# An antibody Fv against ribosomal protein bL21

The target is bacterial large ribosomal subunit protein bL21: MYAVIKTGGKQYRVKEGDVLKIEQLPFDIGHVIDFTEILMIINGDKTTFGTPFIAKASVKAEVIAQGRHKKIKIIKFRRRKHHMKHMGHRQNFTEIKITAIA

The starting Fv is: VH: QVQLQQSGSEMARPGASVKLPCKASGDTSTRRAIHWVKQRHGHGPEWIGNIFPSNDLTNYAEKFKNKVTLTVDRSSRTVYMHLSRLTSEDSAVYYCTRSLLDEGFYYWGQGTSLTVSS VL: DILMTQTPLSLPVSLGDQASISCRSSQNLLPNREYSFLEWYLQRPGQSPKLLIYKVSNRASGVPDRFSGSGSGTDFTLKISRVEAEDLGIYYCFQAFQYPRTFGGGTKLEIK

Structure prediction before any mutation:
Amino acid sequence: MYAVIKTGGKQYRVKEGDVLKIEQLPFDIGHVIDFTEILMIINGDKTTFGTPFIAKASVKAEVIAQGRHKKIKIIKFRRRKHHMKHMGHRQNFTEIKITAIA
Amino acid sequence: QVQLQQSGSEMARPGASVKLPCKASGDTSTRRAIHWVKQRHGHGPEWIGNIFPSNDLTNYAEKFKNKVTLTVDRSSRTVYMHLSRLTSEDSAVYYCTRSLLDEGFYYWGQGTSLTVSS
Amino acid sequence: DILMTQTPLSLPVSLGDQASISCRSSQNLLPNREYSFLEWYLQRPGQSPKLLIYKVSNRASGVPDRFSGSGSGTDFTLKISRVEAEDLGIYYCFQAFQYPRTFGGGTKLEIK
């Protein structure tokens, strides 16, 4: 069973047990998030679509880390000795584990 | 039980830098962020930012990004707030605080009173 | 940034009165249908803020049951059923929904 959740202006296709990085949420490690903005549920042959969200659906996830994305590798600019830090690419993320889809 | 120990008062001159400690004792879990709050005399509190002691991840309110740096010394269980290029606007009480899981800022330090004057 | 607006700014009361303090957010604080991250704090003169209420309506440990919180979306209320002398001070609402976290402007509860 899969669900498509909306959080932080992005959509994520998830199943129970998945570990993924999402747009940062302001929670401590160990917090259980109850995502209620569920766009779609796929269960075998059946697909349920929300209008825009499925009523009474939820996806539970545990925050397992808070972190920052790695720098983007700078390739082919050998003529400059100083790199600008890619501050826009060092956005913070929340890492979650999907614990239930209902 | 968690206790957050702060220095009582600090004095500095304009243009200087200071380093304000927040030492945690009791439950020493590194899974909770340490948050900082500024309160000028006669004003409401303002959230400055936080640091996760486990990996030094920081978040700052925009107005404090070029003023404040948060660091952690894990050996002493101390978080430091570094304030740079001090002005009279930085004179305030600075609190460190920590939540219980999902229960808001339950633990507060007693605050450090910073006075910036010439 | 989410602006938190409190009313009234000052609330004079007699001991034993009921008191009611309002907080309005500039954005909906209910992205998850089950809870909003709205908190209430009391600050007595010369003291650190003290957590009273988290997640709109849950009392923090050690907070008397005369304190209650309610509301949803953008409108939130703190009520004190019988004001006691220890309840005097400045009350702040606070959103923990997104960064930067923001406080309301405060409501001073004082003896009239």
């Amino acid at each position: 069973m899969y669900a498509v959740i909306k959080t932080g202006g992005k959509q994520y296709r998830v199943k129970e047990g998945d570990v993924l990085k999402i747009e940062q949420l302001p929670f401590d490690i160990g917090h259980v998030i109850d995502f209620t903005e569920i766009l779609m549920i796929i269960n075998g042959d059946k697909t349920t679509f929300g209008t825009p969200f499925i009523a009474k659906a939820s996806v539970k996830a545990e925050v397992i880390a808070q972190g920052r994305h790695k720098k983007i590798k700078i390739i082919k600019f050998r003529r400059r000795k100083h790199h600008m830090k890619h501050m826009g690419h060092r956005q913070n993320f929340t890492e979650i584990k999907i614990t239930a889809i209902a | 039980q968690v206790q957050l120990q702060q220095s009582g008062s600090e004095m500095a001159r304009p243009g200087a830098s200071v380093k304000l400690p927040c030492k945690a004792s009791g439950d020493t879990s590194t899974r909770r962020a340490i948050h900082w709050v500024k309160q000028r005399h006669g004003h409401g509190p303002e959230w400055i930012g936080n640091i996760f002691p486990s990996n030094d991840l920081t978040n700052y309110a925009e107005k404090f990004k070029n003023k404040v740096t948060l660091t952690v010394d894990r050996s002493s269980r101390t978080v430091y707030m570094h304030l740079s290029r001090l002005t009279s606007e930085d004179s305030a009480v600075y609190y460190c605080t920590r939540s219980l899981l999902d229960e808001g800022f339950y633990y507060w330090g007693q605050g450090t009173s910073l006075t910036v004057s010439s | 940034d989410i602006l938190m607006t409190q009313t009234p700014l000052s609330l004079p009361v007699s001991l034993g009165d009921q008191a009611s303090i309002s907080c309005r957010s500039s954005q909906n604080l209910l992205p998850n249908r089950e809870y909003s991250f709205l908190e209430w704090y009391l600050q007595r003169p010369g003291q650190s803020p003290k957590l009273l209420i988290y997640k709109v309506s849950n009392r923090a440990s050690g907070v008397p049951d005369r304190f209650s919180g309610s509301g949803s979306g953008t409108d939130f209320t703190l009520k004190i059923s019988r004001v006691e002398a220890e309840d005097l001070g400045i009350y702040y609402c606070f959103q923990a929904f997104q960064y930067p976290r923001t406080f309301g402007g405060g409501t001073k509860l004082e003896i009239k």

The site spans a loop from Gln24 to Ile29, the strand and loop running on to Thr36, and nearby strand residues including Gln66 to Arg68 and Asn92. Antibody residues carry H: or L: for the heavy or light chain and are numbered sequentially along each; residues without a prefix are the target's.

Every structure and binding effect here is computed, not measured. Each design is compared with the baseline, the best design so far.

## The light-chain loops and CDR-H1

Design 1 changes L:asparagine 32 to leucine, L:phenylalanine 37 to valine and L:proline 100 to threonine. L:Asn32 grazes Asp34 and Thr36, L:Phe37 rests on Phe27 and His31, and L:Pro100 has no steady contact. How does the interface respond?

Prediction: Computed binding goes down, and no reliable pose emerges. Valine may be too small to replace the ring, though any of the changes could be responsible.

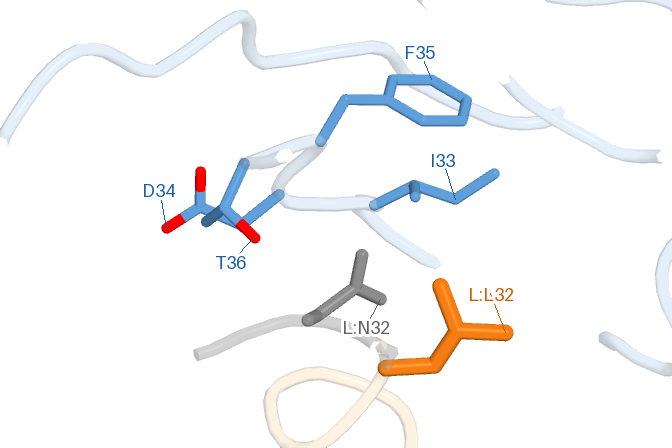
L:Asn32 to leucine, overlaid on the baseline pose near Asp34 and Thr36, with the old side chain gray, the new orange and the target blue. The close-ups each come from a single predicted structure, whose polar contacts are dashed; the description keeps to bonds found in a majority of the models.

Design 2 changes H:arginine 31, which lies against Ile29, to lysine, and L:glutamate 34, close to the like-charged Asp34, to valine. What follows?

Prediction: Computed binding holds about level, so the baseline stays. Lysine still meets Ile29 and valine touches Asp34, but H:Leu101 loses Gly30 and His31, perhaps offsetting any relief from repulsion.

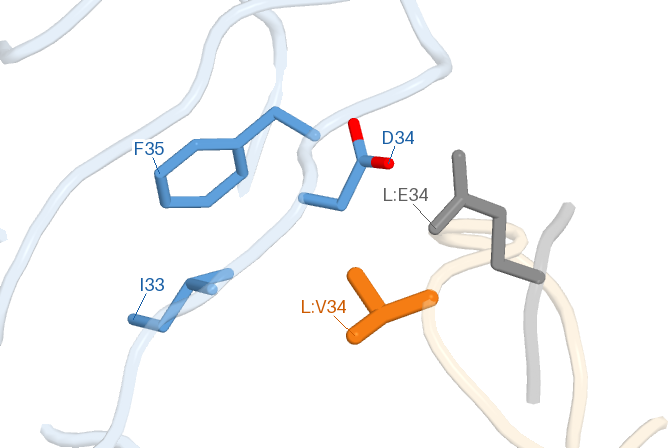
L:Glu34 to valine near Ile33, Asp34 and Phe35, with the old binder overlaid on the new pose.

Design 3 changes H:arginine 32 to lysine, L:phenylalanine 37 to lysine and L:tyrosine 99 to threonine. The arginine touches Asp28 and hydrogen-bonds to the Ile29 backbone; the rings cover Phe27 and His31, and Gln24 and Pro26, respectively. Which way does this go?

Prediction: Computed binding goes down sharply, leaving no trustworthy pose. Removing both rings plausibly strips away too much packing surface.

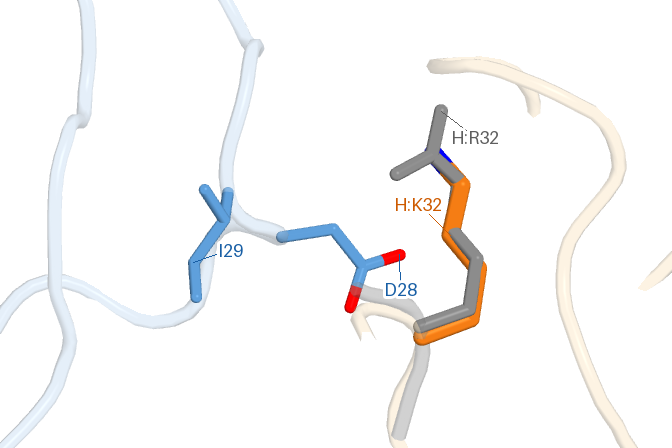
H:Arg32 to lysine beside Asp28 and Ile29.

Design 4 changes L:alanine 96 to serine, L:phenylalanine 97 to isoleucine and L:arginine 101 to leucine. The first two brush Pro26, and the arginine hydrogen-bonds to its backbone. What happens in CDR-L3?

Prediction: Computed binding goes up, and all three changes enter the baseline. L:Leu101 packs against Pro26, while L:Ser96 and L:Ile97 also skim Phe27, and the isoleucine Leu25. This greasy stretch probably suits nonpolar partners, although no change is tested alone.

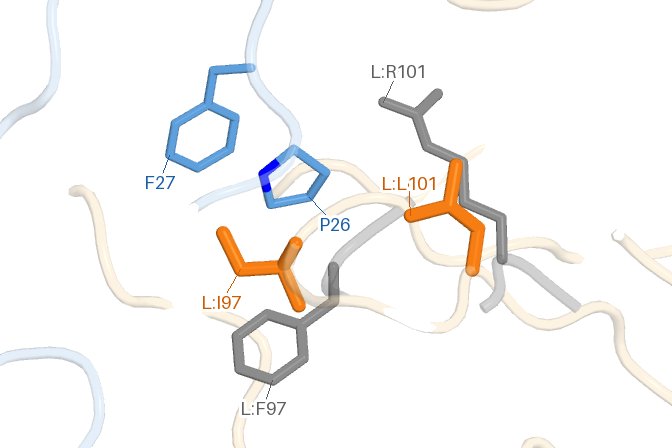
L:Phe97 to isoleucine and L:Arg101 to leucine beside Pro26 and Phe27.

## Around Gln66 and Asp28

Design 5 changes H:leucine 57 to isoleucine, H:leucine 100 to tryptophan and L:tyrosine 99 to arginine. H:Leu57 lies across Gln66 to Arg68, H:Leu100 has no steady partner, and L:Tyr99 covers Gln24 and Pro26. What is the result?

Prediction: Computed binding goes far down, with no dependable pose. Altered branching, added bulk and the lost ring are all possible causes.

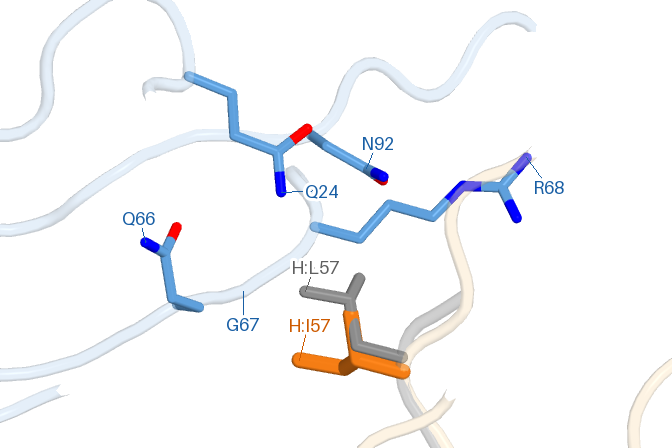
H:Leu57 to isoleucine, overlaid on the baseline pose near Gln66, Gly67, Arg68 and Asn92.

Design 6 changes only H:phenylalanine 52, which leans on Gln66, to tyrosine. What does a hydroxyl do here?

Prediction: Computed binding goes up, and H:Tyr52 joins the baseline. The ring still leans on Gln66, so the contacts do not explain the gain. The hydroxyl may simply suit these partly polar surroundings.

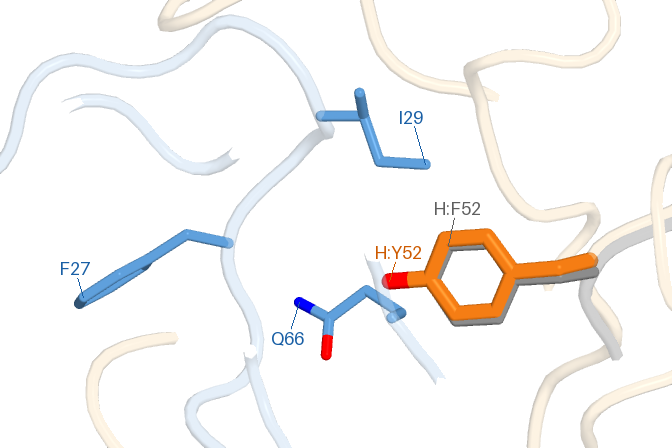
H:Phe52 to tyrosine among Phe27, Ile29 and Gln66.

Design 7 changes H:tyrosine 52, against Gln66, back to phenylalanine, and H:leucine 100, now just reaching Asp28, to histidine. How does the pair fare?

Prediction: Down goes computed binding. Histidine finds no steady partner. H:Ala33 gains a backbone hydrogen bond to Asp28, but contacts with Ile29, Gly30 and His31 are lost. The result fits a preference for tyrosine at H:52, though histidine may contribute.

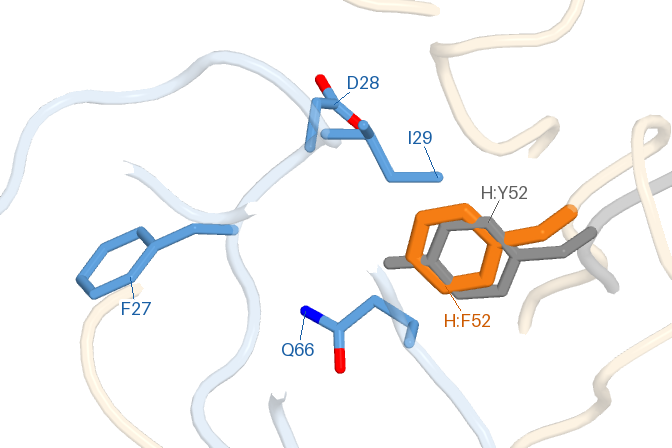
H:Tyr52 to phenylalanine near Phe27, Asp28, Ile29 and Gln66.

Design 8 changes H:arginine 32 to tyrosine and H:phenylalanine 105 to leucine. The arginine packs on Asp28, forms a salt bridge with it and hydrogen-bonds to the Ile29 backbone; the phenylalanine has no steady target contact. What is the effect?

Prediction: Computed binding goes up, and both changes are kept. H:Tyr32 retains only the packing on Asp28, and H:Leu105 stays off the target. Salt bridges carry a desolvation cost, so a ring may serve as well, but the leucine could also help indirectly by settling CDR-H3.

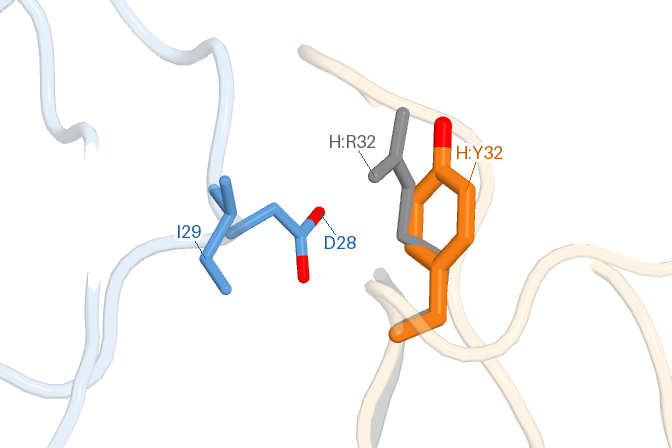
H:Arg32 to tyrosine beside Asp28 and Ile29.

## CDR-H3 and its neighbours

Design 9 changes H:tyrosine 52 to valine, H:asparagine 59 to serine and H:aspartate 102 to asparagine. The tyrosine sits on Gln66, H:Asn59 hydrogen-bonds to Gln24 and Asn92, and the aspartate to His31. Where does this lead?

Prediction: Computed binding goes down steeply, and the pose becomes uncertain. Shorter side chains and a lost charge probably weaken several supports at once.

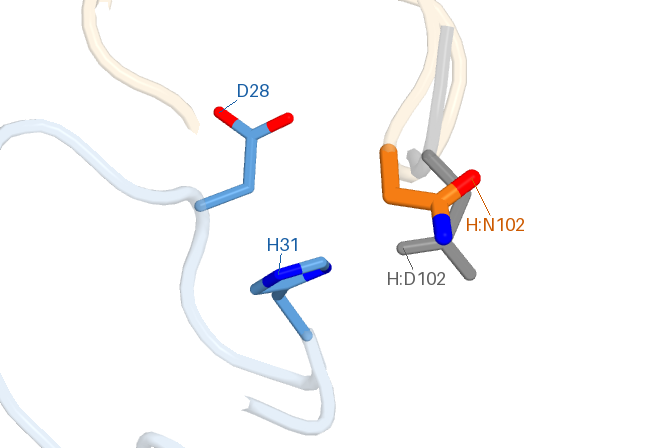
H:Asp102 to asparagine, overlaid on the baseline pose near Asp28 and His31.

Design 10 changes only H:aspartate 102, the hydrogen-bond partner of His31, to serine. What does this position prefer?

Prediction: Computed binding goes down. Yet serine touches Phe27 and His31 and hydrogen-bonds with Asp28, while H:Arg31, H:Tyr52 and H:Leu101 gain hydrogen bonds too. The carboxylate's bond to His31 is apparently worth more than these additions.

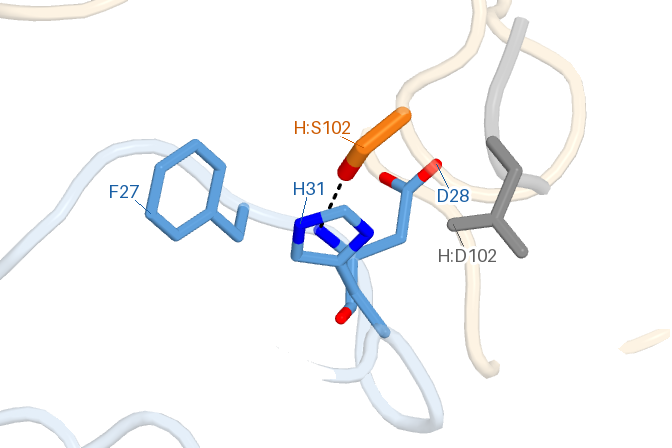
H:Asp102 to serine among Phe27, Asp28 and His31.

Design 11 changes H:serine 99 to lysine, H:leucine 101 to threonine and H:aspartate 102 to glutamate. These residues respectively hydrogen-bond to Asp28, cover Gly30 and His31, and hydrogen-bond to His31. How does the reworked loop do?

Prediction: Computed binding goes down by a wide margin. Glutamate keeps the His31 bond, but lysine only grazes Pro26 and Asp28, and threonine has no steady contact. Those losses seem to outweigh new hydrogen bonds from H:Ala33 and H:Tyr52.

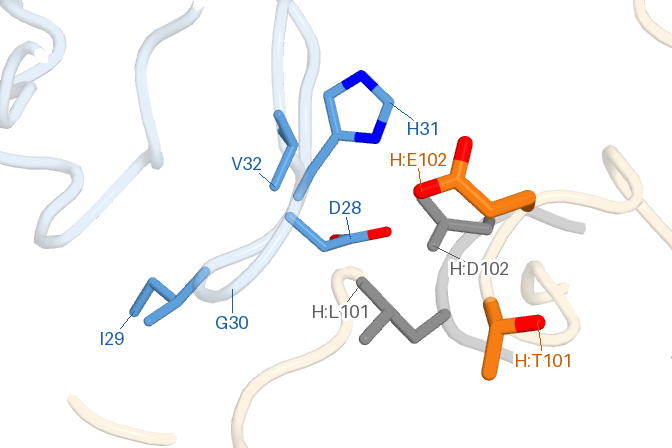
H:Asp102 to glutamate and H:Leu101 to threonine along Asp28 to Val32.

Design 12 changes H:tyrosine 32 to arginine, H:tyrosine 52 to phenylalanine and L:isoleucine 97 to phenylalanine. The tyrosines contact Asp28 and Gln66, and the isoleucine skims Leu25 to Phe27. What comes of restoring these starting residues?

Prediction: Computed binding goes a long way down. Arginine regains its Ile29 bond, H:Phe52 stays on Gln66 and L:Asn32 meets Asp34, while L:Phe97 brushes only Pro26. The contacts hardly explain so large a drop, which supports the three replaced residues as a group.

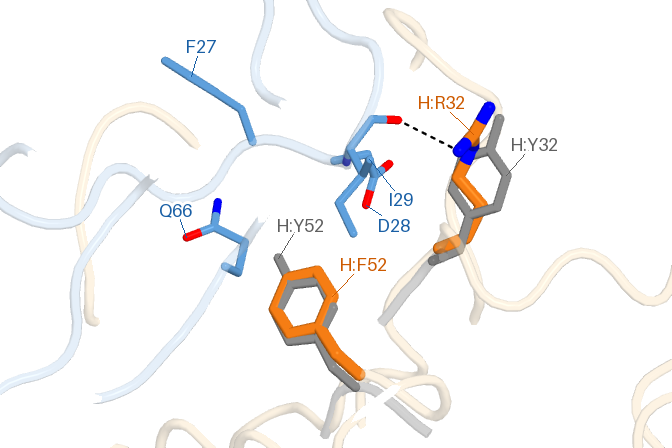
H:Tyr52 to phenylalanine and H:Tyr32 to arginine near Asp28, Ile29 and Gln66.

## The light chain along Gln24 to Ile33

Design 13 changes L:tyrosine 35 to serine, L:serine 96 to isoleucine and L:tyrosine 99 to phenylalanine. L:Tyr35 lightly touches His31 and Val32, L:Ser96 grazes Pro26 and Phe27, and L:Tyr99 covers Gln24 and Pro26. Which way does binding move?

Prediction: Computed binding goes down. Isoleucine and phenylalanine keep their predecessors' contacts, and H:Tyr52 gains hydrogen bonds. However, L:Ser35 has no steady partner and H:Leu101 loses Gly30, so thinner coverage of that strand may be the cost.

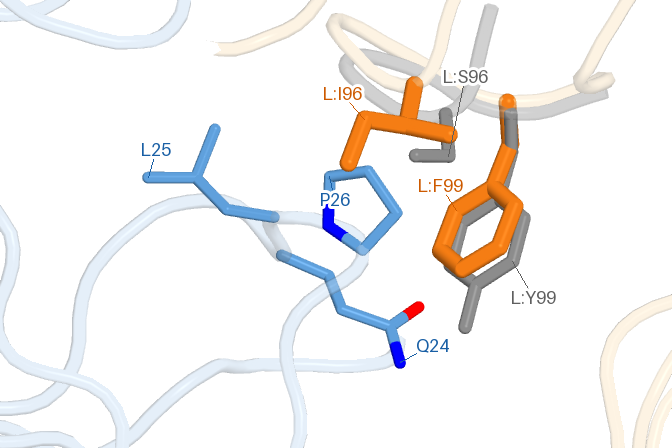
L:Tyr99 to phenylalanine and L:Ser96 to isoleucine beside Gln24, Leu25 and Pro26.

Design 14 changes L:tyrosine 35 to aspartate, L:serine 36 to asparagine and L:tyrosine 99 to phenylalanine. The tyrosines have the contacts just described, and the serine has no steady one. How does this combination compare?

Prediction: Computed binding goes up, making this the baseline. L:Asp35 hydrogen-bonds to His31 and packs against Phe27 and Ile33, while L:Asn36 stays off the target. L:Phe99 adds Leu25, although H:Asn59 loses its Gln24 bond. Since design 13 also has L:Phe99, the aspartate is the likeliest contributor, with the caveat that it is not tested alone.

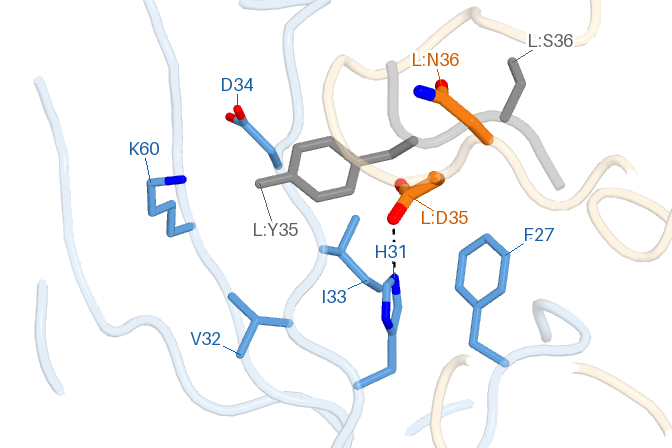
L:Tyr35 to aspartate and L:Ser36 to asparagine near Phe27, His31, Ile33 and Lys60.

Design 15 changes H:arginine 31, on Ile29, to lysine, and L:phenylalanine 99, across Gln24 to Pro26, to arginine. What should we expect?

Prediction: Computed binding goes down heavily. Lysine keeps Ile29. L:Arg99 hydrogen-bonds to Gln24 and still touches Pro26 but loses Leu25, and L:Pro31 loses a backbone hydrogen bond to Thr36. The same lysine appears in the neutral design 2, so suspicion falls on replacing the ring with a flexible, charged chain.

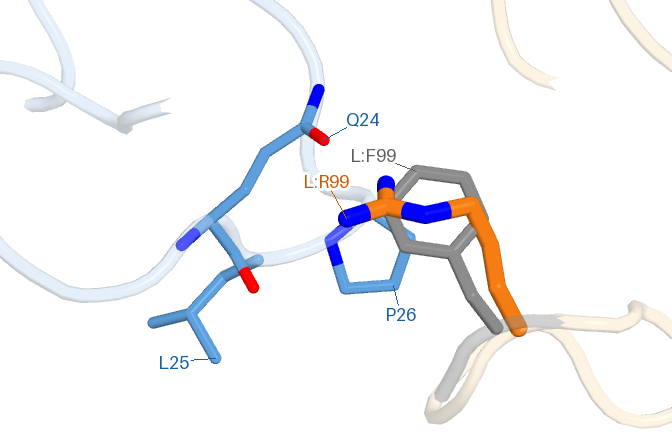
L:Phe99 to arginine beside Gln24, Leu25 and Pro26.

## What bL21 asks of a binder

Design 14, which carries forward the changes of designs 4, 6 and 8, is the best overall, with a confidently modelled interface and computed binding far above the start.

Its sequence is: VH: QVQLQQSGSEMARPGASVKLPCKASGDTSTRYAIHWVKQRHGHGPEWIGNIYPSNDLTNYAEKFKNKVTLTVDRSSRTVYMHLSRLTSEDSAVYYCTRSLLDEGLYYWGQGTSLTVSS VL: DILMTQTPLSLPVSLGDQASISCRSSQNLLPNREDNFLEWYLQRPGQSPKLLIYKVSNRASGVPDRFSGSGSGTDFTLKISRVEAEDLGIYYCFQSIQFPLTFGGGTKLEIK

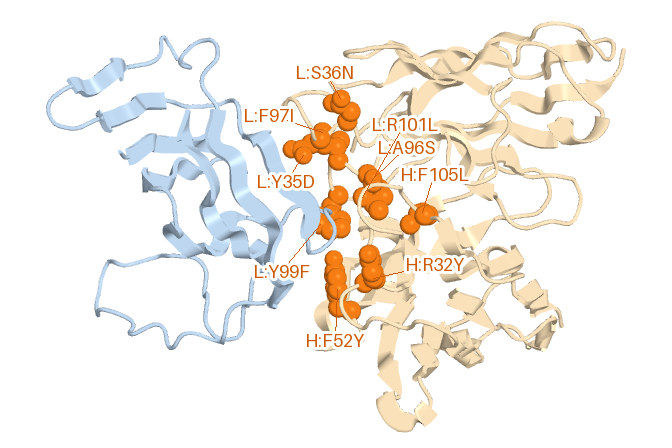
The final complex, with the target pale blue, the binder pale orange and side chains that differ from the start as orange spheres.

Around Gln24 to Phe27, the predictions favor nonpolar packing: rings at L:99 and L:37, with L:Leu101 and L:Ile97 alongside. At Asp28, they favor the small hydrogen-bonding H:Ser99 and the ring of H:Tyr32, while either arginine or lysine at H:31 can lie along Ile29.

At His31, they favor aspartates at H:102 and L:35, with H:Leu101 covering Gly30 and His31. Near Gln66 and Asn92, they favor tyrosine at H:52, and the best design retains H:Leu57 for packing and H:Asn55, H:Thr58 and H:Asn59 for hydrogen bonds.

Only the preferences for H:Tyr52 over phenylalanine and H:Asp102 over serine rest on single changes; the rest are inferred from combinations and contacts. The predictions argue against replacing the interface rings at L:37, L:99 and H:52 with small or charged side chains, and against giving up the carboxylate at H:102, even for a longer list of contacts.